# Fitting a nanobody to a Bdellovibrio iron-sulfur protein

A surface that mixes charged and greasy side chains poses an awkward problem: a binder has to cover the greasy ones without leaving buried charges short of partners. Our target, a 2Fe-2S iron-sulfur cluster binding domain-containing protein from Bdellovibrio, offers such a site, spread across a helix and its neighboring loops. The binder is a 118-residue nanobody.

Target sequence: MKVCYILNGQKTEVQAEEGHTLLDTALIAKIPAPYSCMEGSCGSCEAVIEEGRTSEDQENTQIVRTCQALPKSEFVVVNYDKGLQKKICI

Starting nanobody: QVQLQESGGGLVQAGGSLRLSCAASGYTGSILQHGWYRQAPGKEREFVAAIYTNGYAAYADSVKGRFTISRDNAKNTVYLQMNSLKPEDTAVYYCAARPSGRPSFQYWGQGTQVTVSS

Predicted structure:
């Protein structure tokens, strides 16, 4: 599975390993993806999924918490530039 | 099974330093990430730092530039170097480990108390 990350206007394609979340795959590849709580309890790791499917997809939004989401299609596009502004974990 | 034992906690004056250690044993599968969490009285547990198997380190904003997570593969030990400590860093610090394929930390130590006096 491949993941294309969009962050600060830069596009980076990374090969995802099985069992790695979208955030794991980004950080292991040294893409400075946003995070805060690392537990899925805040919105800091949120991104828009522009293409493909994840384990955390919802019918009414393309936004997922990348610290909790696994890729579920051969190609996934993760756009951190369209995610929510960084929030304090609550 | 997997056992995590923290050490290095104690009482320190504000501005001081401590180094926490987490000795790990009993891993039977791949561990993707080791981390440190902390919990102060009356507060929820919060993320402090984590290190991936490739050495990439992630930090909470409140500790960036002051804390450094590292790993000594030869000793199978994870460290948290805490510099420029503040009274708000006072908490029980927990070492944790997350296996591959799990989005959450599965293994936790018992915790070590860090107290920073003003």
């Amino acid at each position: 599975m491949k993941v294309c990350y969009i962050l600060n206007g830069q596009k980076t394609e990374v090969q995802a390993e099985e069992g790695h979340t979208l955030l794991d795959t980004a950080l292991i590849a040294k893409i400075p993806a946003p995070y805060s709580c690392m537990e899925g309890s805040c919105g800091s790791c949120e991104a828009v999924i522009e293409e493909g499917r994840t384990s955390e997809d919802q019918e009414n939004t393309q936004i997922v918490r990348t610290c909790q989401a696994l890729p579920k299609s051969e190609f996934v596009v993760v756009n951190y530039d369209k995610g929510l502004q960084k929030k304090i974990c609550i | 099974q997997v056992q995590l034992q923290e050490s290095g906690g104690g009482l320190v004056q504000a501005g001081g330093s401590l180094r926490l250690s987490c000795a790990a044993s009993g891993y039977t599968g791949s561990i993707l990430q080791h981390g440190w969490y902390r919990q102060a009285p009356g507060k929820e547990r919060e993320f402090v730092a984590a290190i991936y198997t490739n050495g990439y380190a992630a930090y909470a904003d409140s500790v960036k530039g002051r804390f450094t997570i590292s790993r000594d593969n030869a000793k199978n030990t994870v460290y948290l170097q805490m510099n420029s400590l503040k009274p708000e860093d006072t908490a029980v610090y927990y070492c944790a480990a997350r296996p591959s394929g799990r989005p959450s930390f599965q293994y936790w130590g018992q915790g070590t108390q860090v107290t920073v006096s003003s």

Every structure and binding effect here is computed rather than measured. Numbering is sequential along each chain, with no antibody scheme. Residues belong to the nanobody unless identified as the target's. Each mutant is built on, and compared with, the working design, meaning the best so far.

## 1. Y52S+A58P+Y59L

In CDR2, Y52 hydrogen-bonds to target D24 and rests against target D24, L27 and I28. A58 touches target Y35, to which Y59's backbone hydrogen-bonds. Does predicted binding go down with these mutations?

Yes, it goes down, and no reliable pose emerges. Serine probably cannot fill the tyrosine's space, though proline could also disturb the backbone.

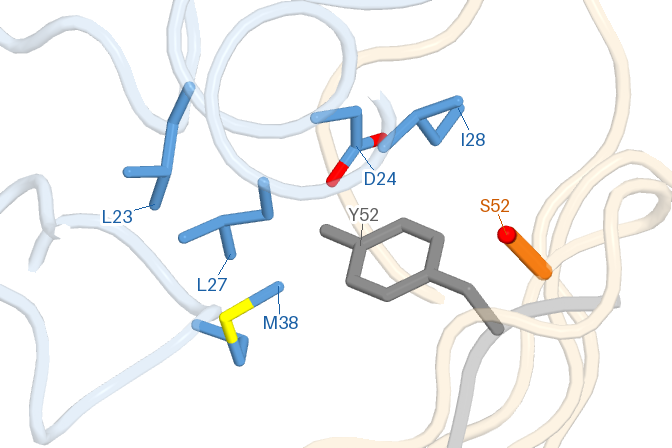
Y52S near target D24, L27 and I28, with the old side chain gray, the new one orange and target residues blue. These views use one predicted model apiece and draw its polar contacts as dashes; only those that persist from model to model count as bonds in the text.

## 2. Y56V+A58V

Y56 lies against target L27 and K30, and A58 against target Y35. Could two valines cost the binder some grip?

No, the predicted grip tightens, and this becomes the working design. V56 meets target I28 and K30, while V58 reaches target L27 as well as Y35. Compact hydrocarbon seems to suit this patch, even though N54 loses its hydrogen bond to the backbone of target I28.

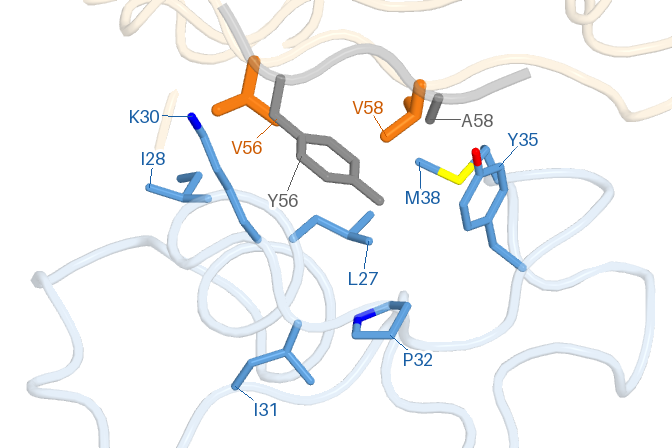
Y56V and A58V beside target L27, I28, K30 and Y35.

## 3. L32E+G101P

L32, in CDR1, sits against target H20 and D24. G101, in CDR3, makes a backbone-to-backbone hydrogen bond with target G19. What is the net effect of replacing both?

A predicted loss. E32 hydrogen-bonds to target H20 but no longer packs against D24, whose charge may repel it. P101 touches target G19 without the hydrogen bond, consistent with proline's lack of a backbone NH.

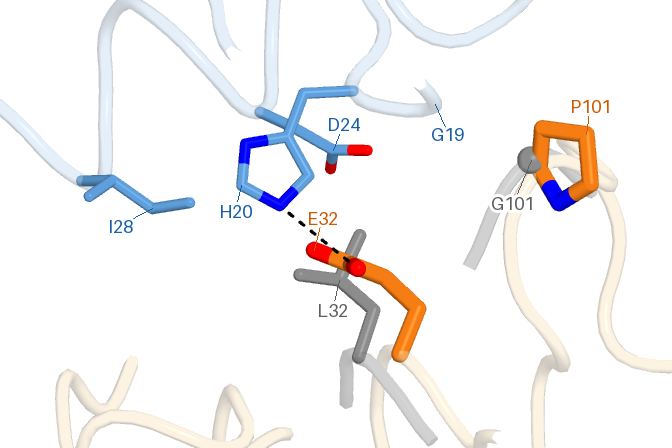
L32E and G101P near target G19, H20 and D24.

## 4. Y52R+N54R+Y59G

Y52 spans the target helix, N54 now only grazes target I28, and Y59's backbone holds target Y35. Does binding fall with two arginines and a glycine?

Yes, it is predicted to fall sharply, with no dependable pose. Long, charged side chains may suit target L27 and I28 poorly, and glycine may loosen the backbone.

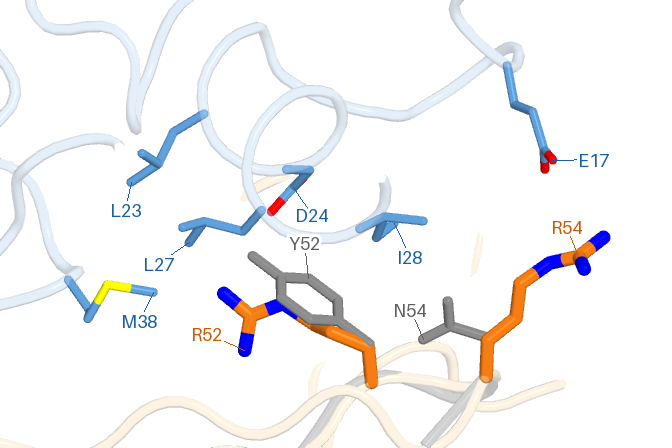
Y52R and N54R laid onto the earlier design's pose, near target D24, L27 and I28.

## 5. L32R+V58D+Y59V

L32 contacts target H20 and D24, V58 covers target L27 and Y35, and Y59 bonds to the latter. Could this trio weaken the hold?

Yes, the computed hold is far weaker, and the binder cannot be placed with confidence. Burying aspartate against a greasy patch is one plausible cost among several.

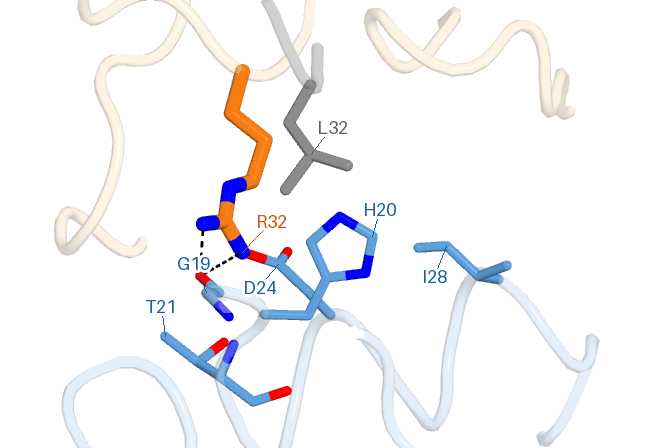
L32R near target H20, T21 and D24.

## 6. L32V+Y52S

L32 and Y52 both lean on target D24, with Y52 supplying a hydrogen bond. What does shrinking both do overall?

It brings a large predicted loss and no trustworthy pose. The smaller side chains probably leave the target helix poorly covered.

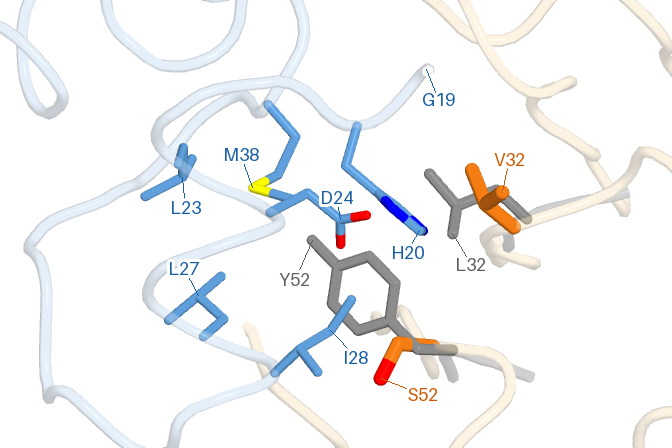
Y52S and L32V near target H20, D24, L27 and I28.

## 7. N54T

N54 sits in CDR2, just brushing target I28. Does binding drop with threonine here?

No, it is predicted to rise, and the working design takes on N54T. T54 packs against target I28, probably because threonine's methyl group suits isoleucine better than a polar amide does.

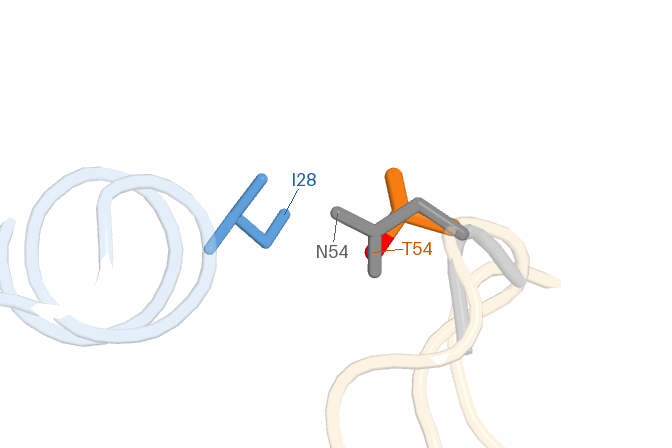
N54T beside target I28.

## 8. Y52L+S100K+G101N

Y52 bonds to target D24, S100 skims target E18, G19 and H20, and G101 pairs with the backbone of target G19. Could these swaps loosen the grip?

Yes, the modelled grip loosens greatly, leaving no convincing pose. Leucine lacks tyrosine's ring and hydroxyl, but the CDR3 mutations may share responsibility.

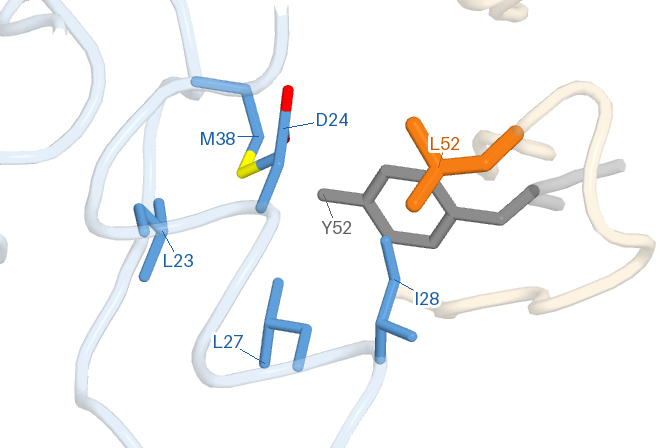
Y52L near target D24, L27 and I28.

## 9. L32E

L32 still rests on target H20 and D24. What is the net effect of glutamate by itself?

A loss in predicted binding. E32 again bonds to target H20 and gives up its packing against D24. This mutation is thus unfavorable even without G101P, probably because it puts one acid near another.

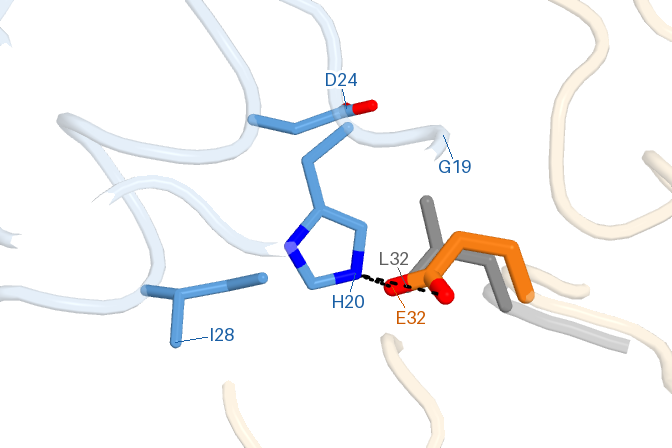
L32E beside target H20 and D24.

## 10. T28I+P103T

The nanobody's T28, in CDR1, has no lasting target contact, while P103, in CDR3, lies against target Q68. Does binding decline when both change?

No, the prediction improves, and both mutations join the working design. T103 keeps the packing and adds backbone and side-chain hydrogen bonds to target Q68. That is the likelier source of the gain, since the new isoleucine makes no steady contact, but the pair is not separated.

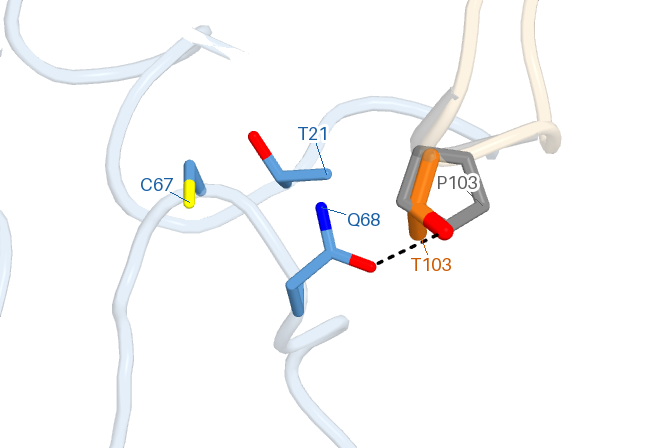
P103T near target T21, C67 and Q68.

## 11. Q33L+G101Y+R102Y

Q33 grazes target M38, G101 bonds to the backbone of target G19, and R102 has no consistent partner. Could these mutations cost some grip?

No, the computed grip strengthens, and all three carry forward. Y101 preserves the backbone bond while packing against target E18 and G19, and framework Y37 gains contact with target E39. The added coverage may explain the gain. L33 still only grazes target M38 and Y102 finds no steady partner, though either could help indirectly.

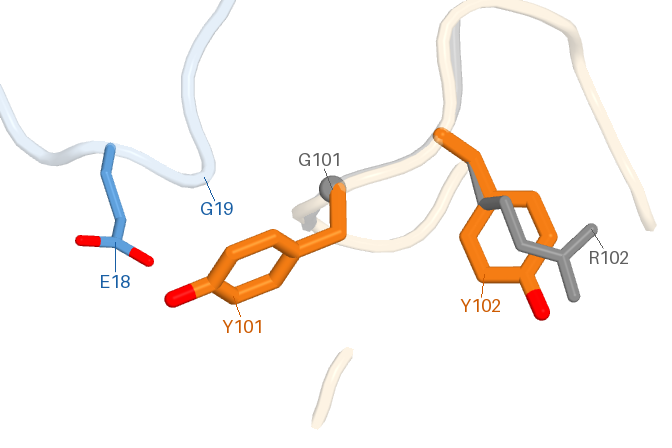
G101Y and R102Y near target E18 and G19.

## 12. L32A+Y101S+T103S

L32 touches target H20 and D24, Y101 covers target E18 and G19, and T103 bonds to target Q68. What is the net effect of trimming all three?

A large predicted loss. The hydrogen bonds at 101 and 103 survive, but A32 hardly reaches target H20 and S101 loses the tyrosine's packing. Hydrogen bonds alone appear insufficient.

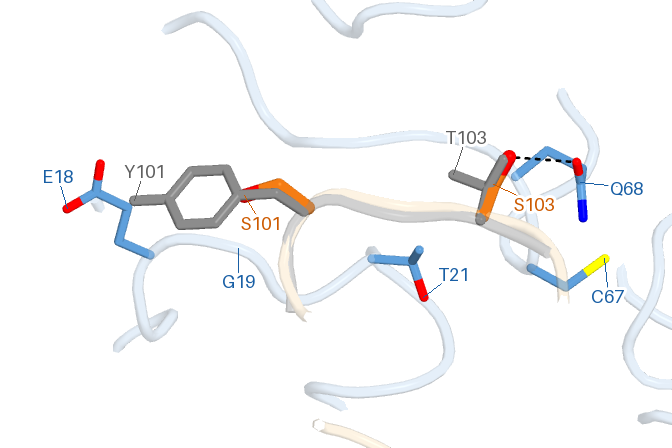
T103S and Y101S near target E18, G19 and Q68.

## 13. L32F+V56I

L32 meets target H20 and D24, and V56 meets target I28 and K30. Does binding go down with larger hydrophobic residues?

No, it stays about level in the prediction, and the working design stands. I56 keeps valine's partners, F32 additionally reaches target I28, and T103 picks up target T21. However, Y52 loses contact with target L27, so gains and losses may cancel.

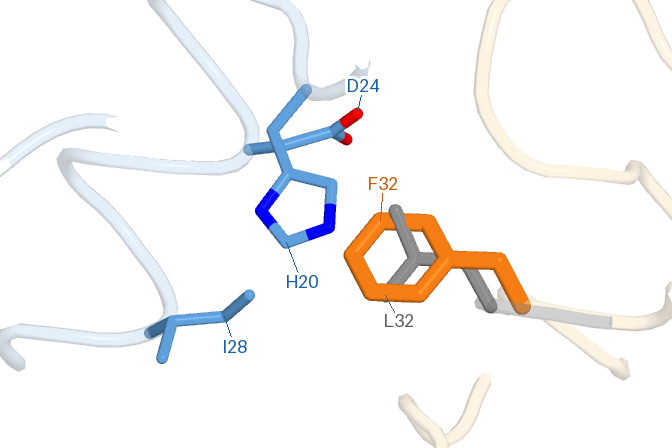
L32F beside target H20, D24 and I28.

## 14. Y52F+V58T+Y59I

Y52 hydrogen-bonds to target D24, V58 packs against target L27 and Y35, and Y59's backbone bonds to that same tyrosine. Could this combination weaken the hold?

Yes, the predicted hold weakens. F52 keeps its packing but has no hydroxyl for target D24, and T58 loses target L27. Either could account for the decline. I59 retains the backbone bond.

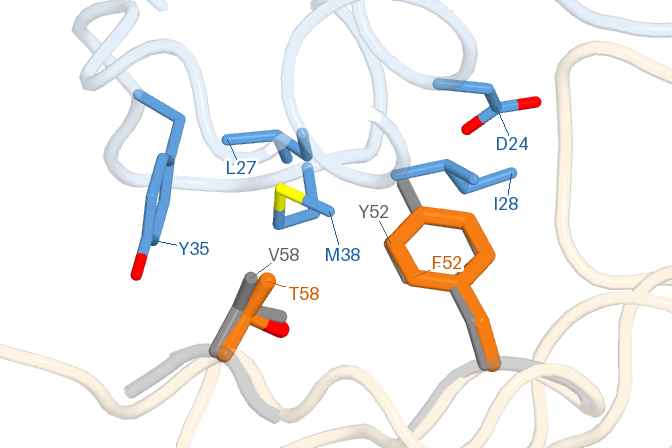
Y52F and V58T near target D24, L27, I28 and Y35.

## 15. V56W+Y101R

V56 sits against target I28 and K30, and Y101 against target E18 and G19. Where do tryptophan and arginine leave binding overall?

Far lower, by prediction. Yet W56 hydrogen-bonds to the backbone of target L27, and R101 forms a salt bridge with target E18. These bonds may not repay the packing lost against target I28 and E18, since exposed polar groups already have water as a partner.

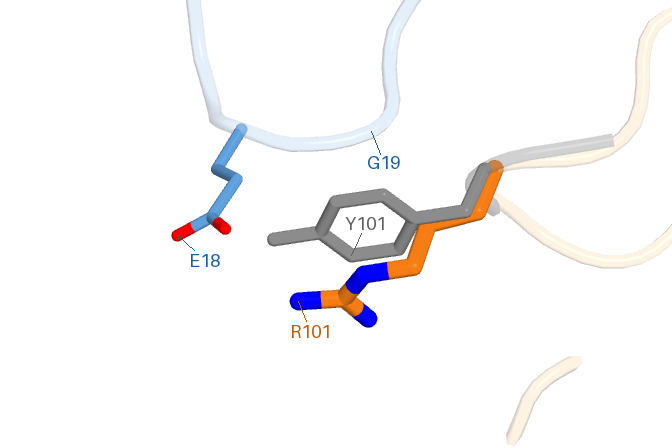
Y101R beside target E18 and G19.

## 16. T103S

T103 packs against target Q68 and hydrogen-bonds to it through backbone and side chain. Does binding fall without its methyl group?

Yes, predicted binding falls. S103 keeps the same interactions and S100 gains contact with target G19, so the contacts do not explain the result. Threonine's branching may help hold the loop in shape.

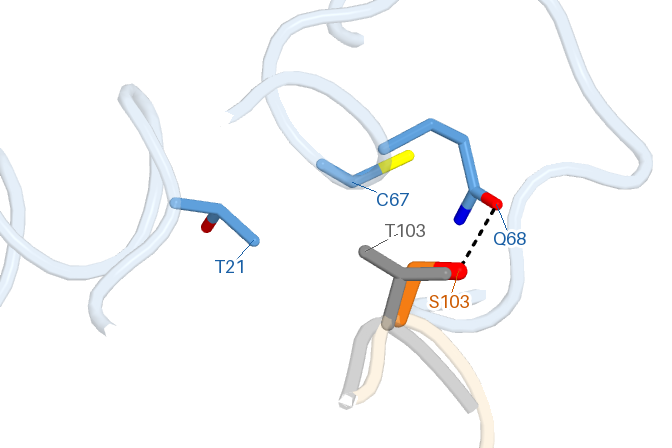
T103S near target T21, C67 and Q68.

## 17. V56H+Y101N

V56 contacts target I28 and K30, while Y101 lies over target E18 and G19. Could more polar replacements cost some grip?

Yes, the modelled grip slackens. H56 bonds to the backbone of target L27 but leaves I28, and N101 holds target G19 but leaves E18. As in mutant 15, lost packing may outweigh a new bond.

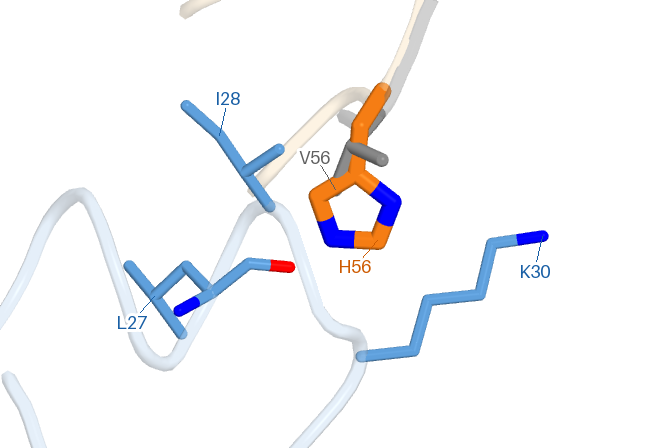
V56H beside target L27, I28 and K30.

## 18. V58Y+R98P+Y101R

V58 covers target L27 and Y35, R98 in CDR3 forms a salt bridge with target D24, and Y101 covers target E18 and G19. What is the net effect here?

A large computed loss. The pose shifts, P98 has no steady contact, and R101 loses the backbone bond to target G19. Y58 gains a bond to the backbone of target L27, and new packing appears around target M38 and G19, but Y37, F47 and T54 each lose a contact. The missing salt bridge is one likely contributor.

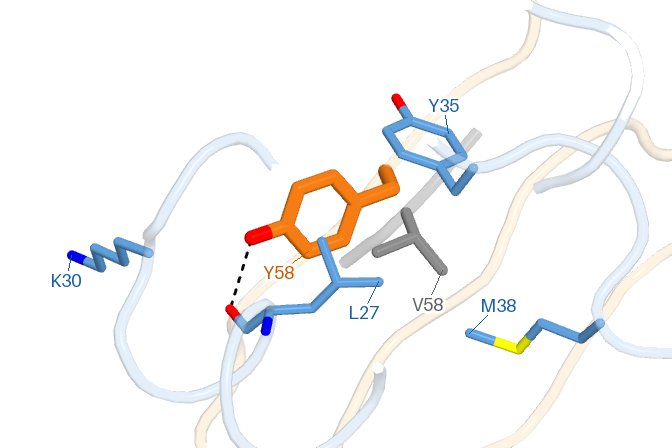
V58Y near target L27, K30, Y35 and M38.

## 19. Y59I+R98H

Y59's backbone bonds to target Y35, and R98 pairs with target D24. Does binding go down when both are replaced?

Yes, steeply, according to the prediction. I59 keeps the backbone bond, but H98 scarcely reaches target D24, and Y37 loses contact with target E39. Shorter and mostly neutral, histidine probably cannot stand in for arginine, although Y59I may contribute too.

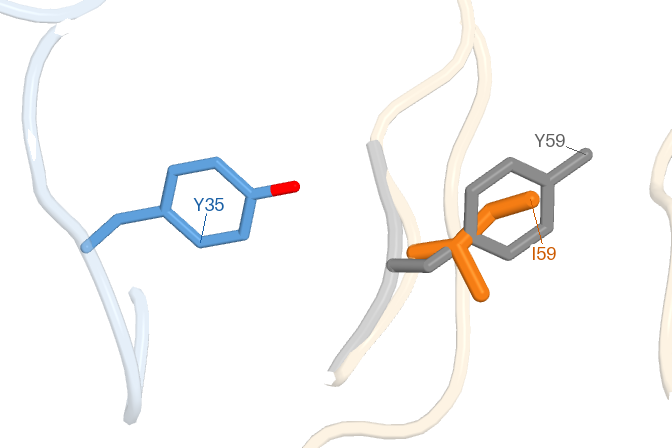
Y59I beside target Y35.

## What the predictions favor

The best design is mutant 11, which carries T28I+Q33L+N54T+Y56V+A58V+G101Y+R102Y+P103T. It is predicted to bind far better than the starting nanobody, with moderate confidence in the modelled interface.

Final nanobody: QVQLQESGGGLVQAGGSLRLSCAASGYIGSILLHGWYRQAPGKEREFVAAIYTTGVAVYADSVKGRFTISRDNAKNTVYLQMNSLKPEDTAVYYCAARPSYYTSFQYWGQGTQVTVSS

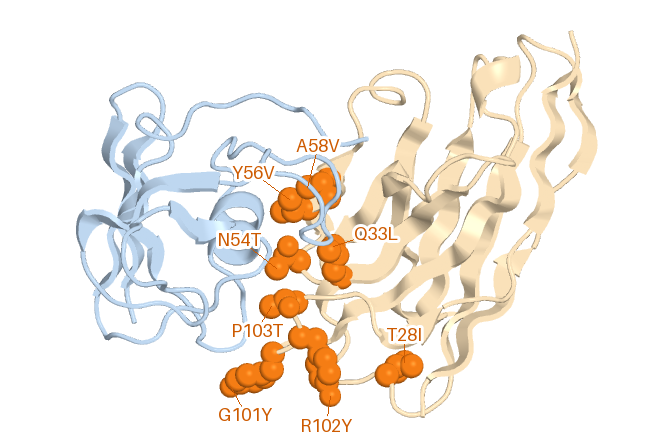
The whole final complex, with the target pale blue, the binder pale orange and side chains that differ from the start as orange spheres.

On the target helix, the predictions favor Y52 and R98 as partners for target D24, with a sizeable hydrophobic residue at 32. Every mutant replacing Y52 or R98 fares worse, though always with other mutations present. Compact, branched side chains at 54, 56 and 58 suit the patch formed by target L27, I28, K30 and Y35.

Along the target's loops, they favor tyrosine at 101 over target E18 and G19, and threonine at 103 against target Q68. Position 59 contributes a backbone bond to target Y35. In the framework, R45 pairs with target E39, F47 packs against target C37 and M38, and Y37 bonds to the backbone of target C37, though none of these three is tested by mutation.

They argue against glutamate at 32 and serine at 103, each unfavorable alone. More tentatively, they warn against shrinking 32, 52 or 101, putting large rings at 56, and trading close packing for an extra polar bond.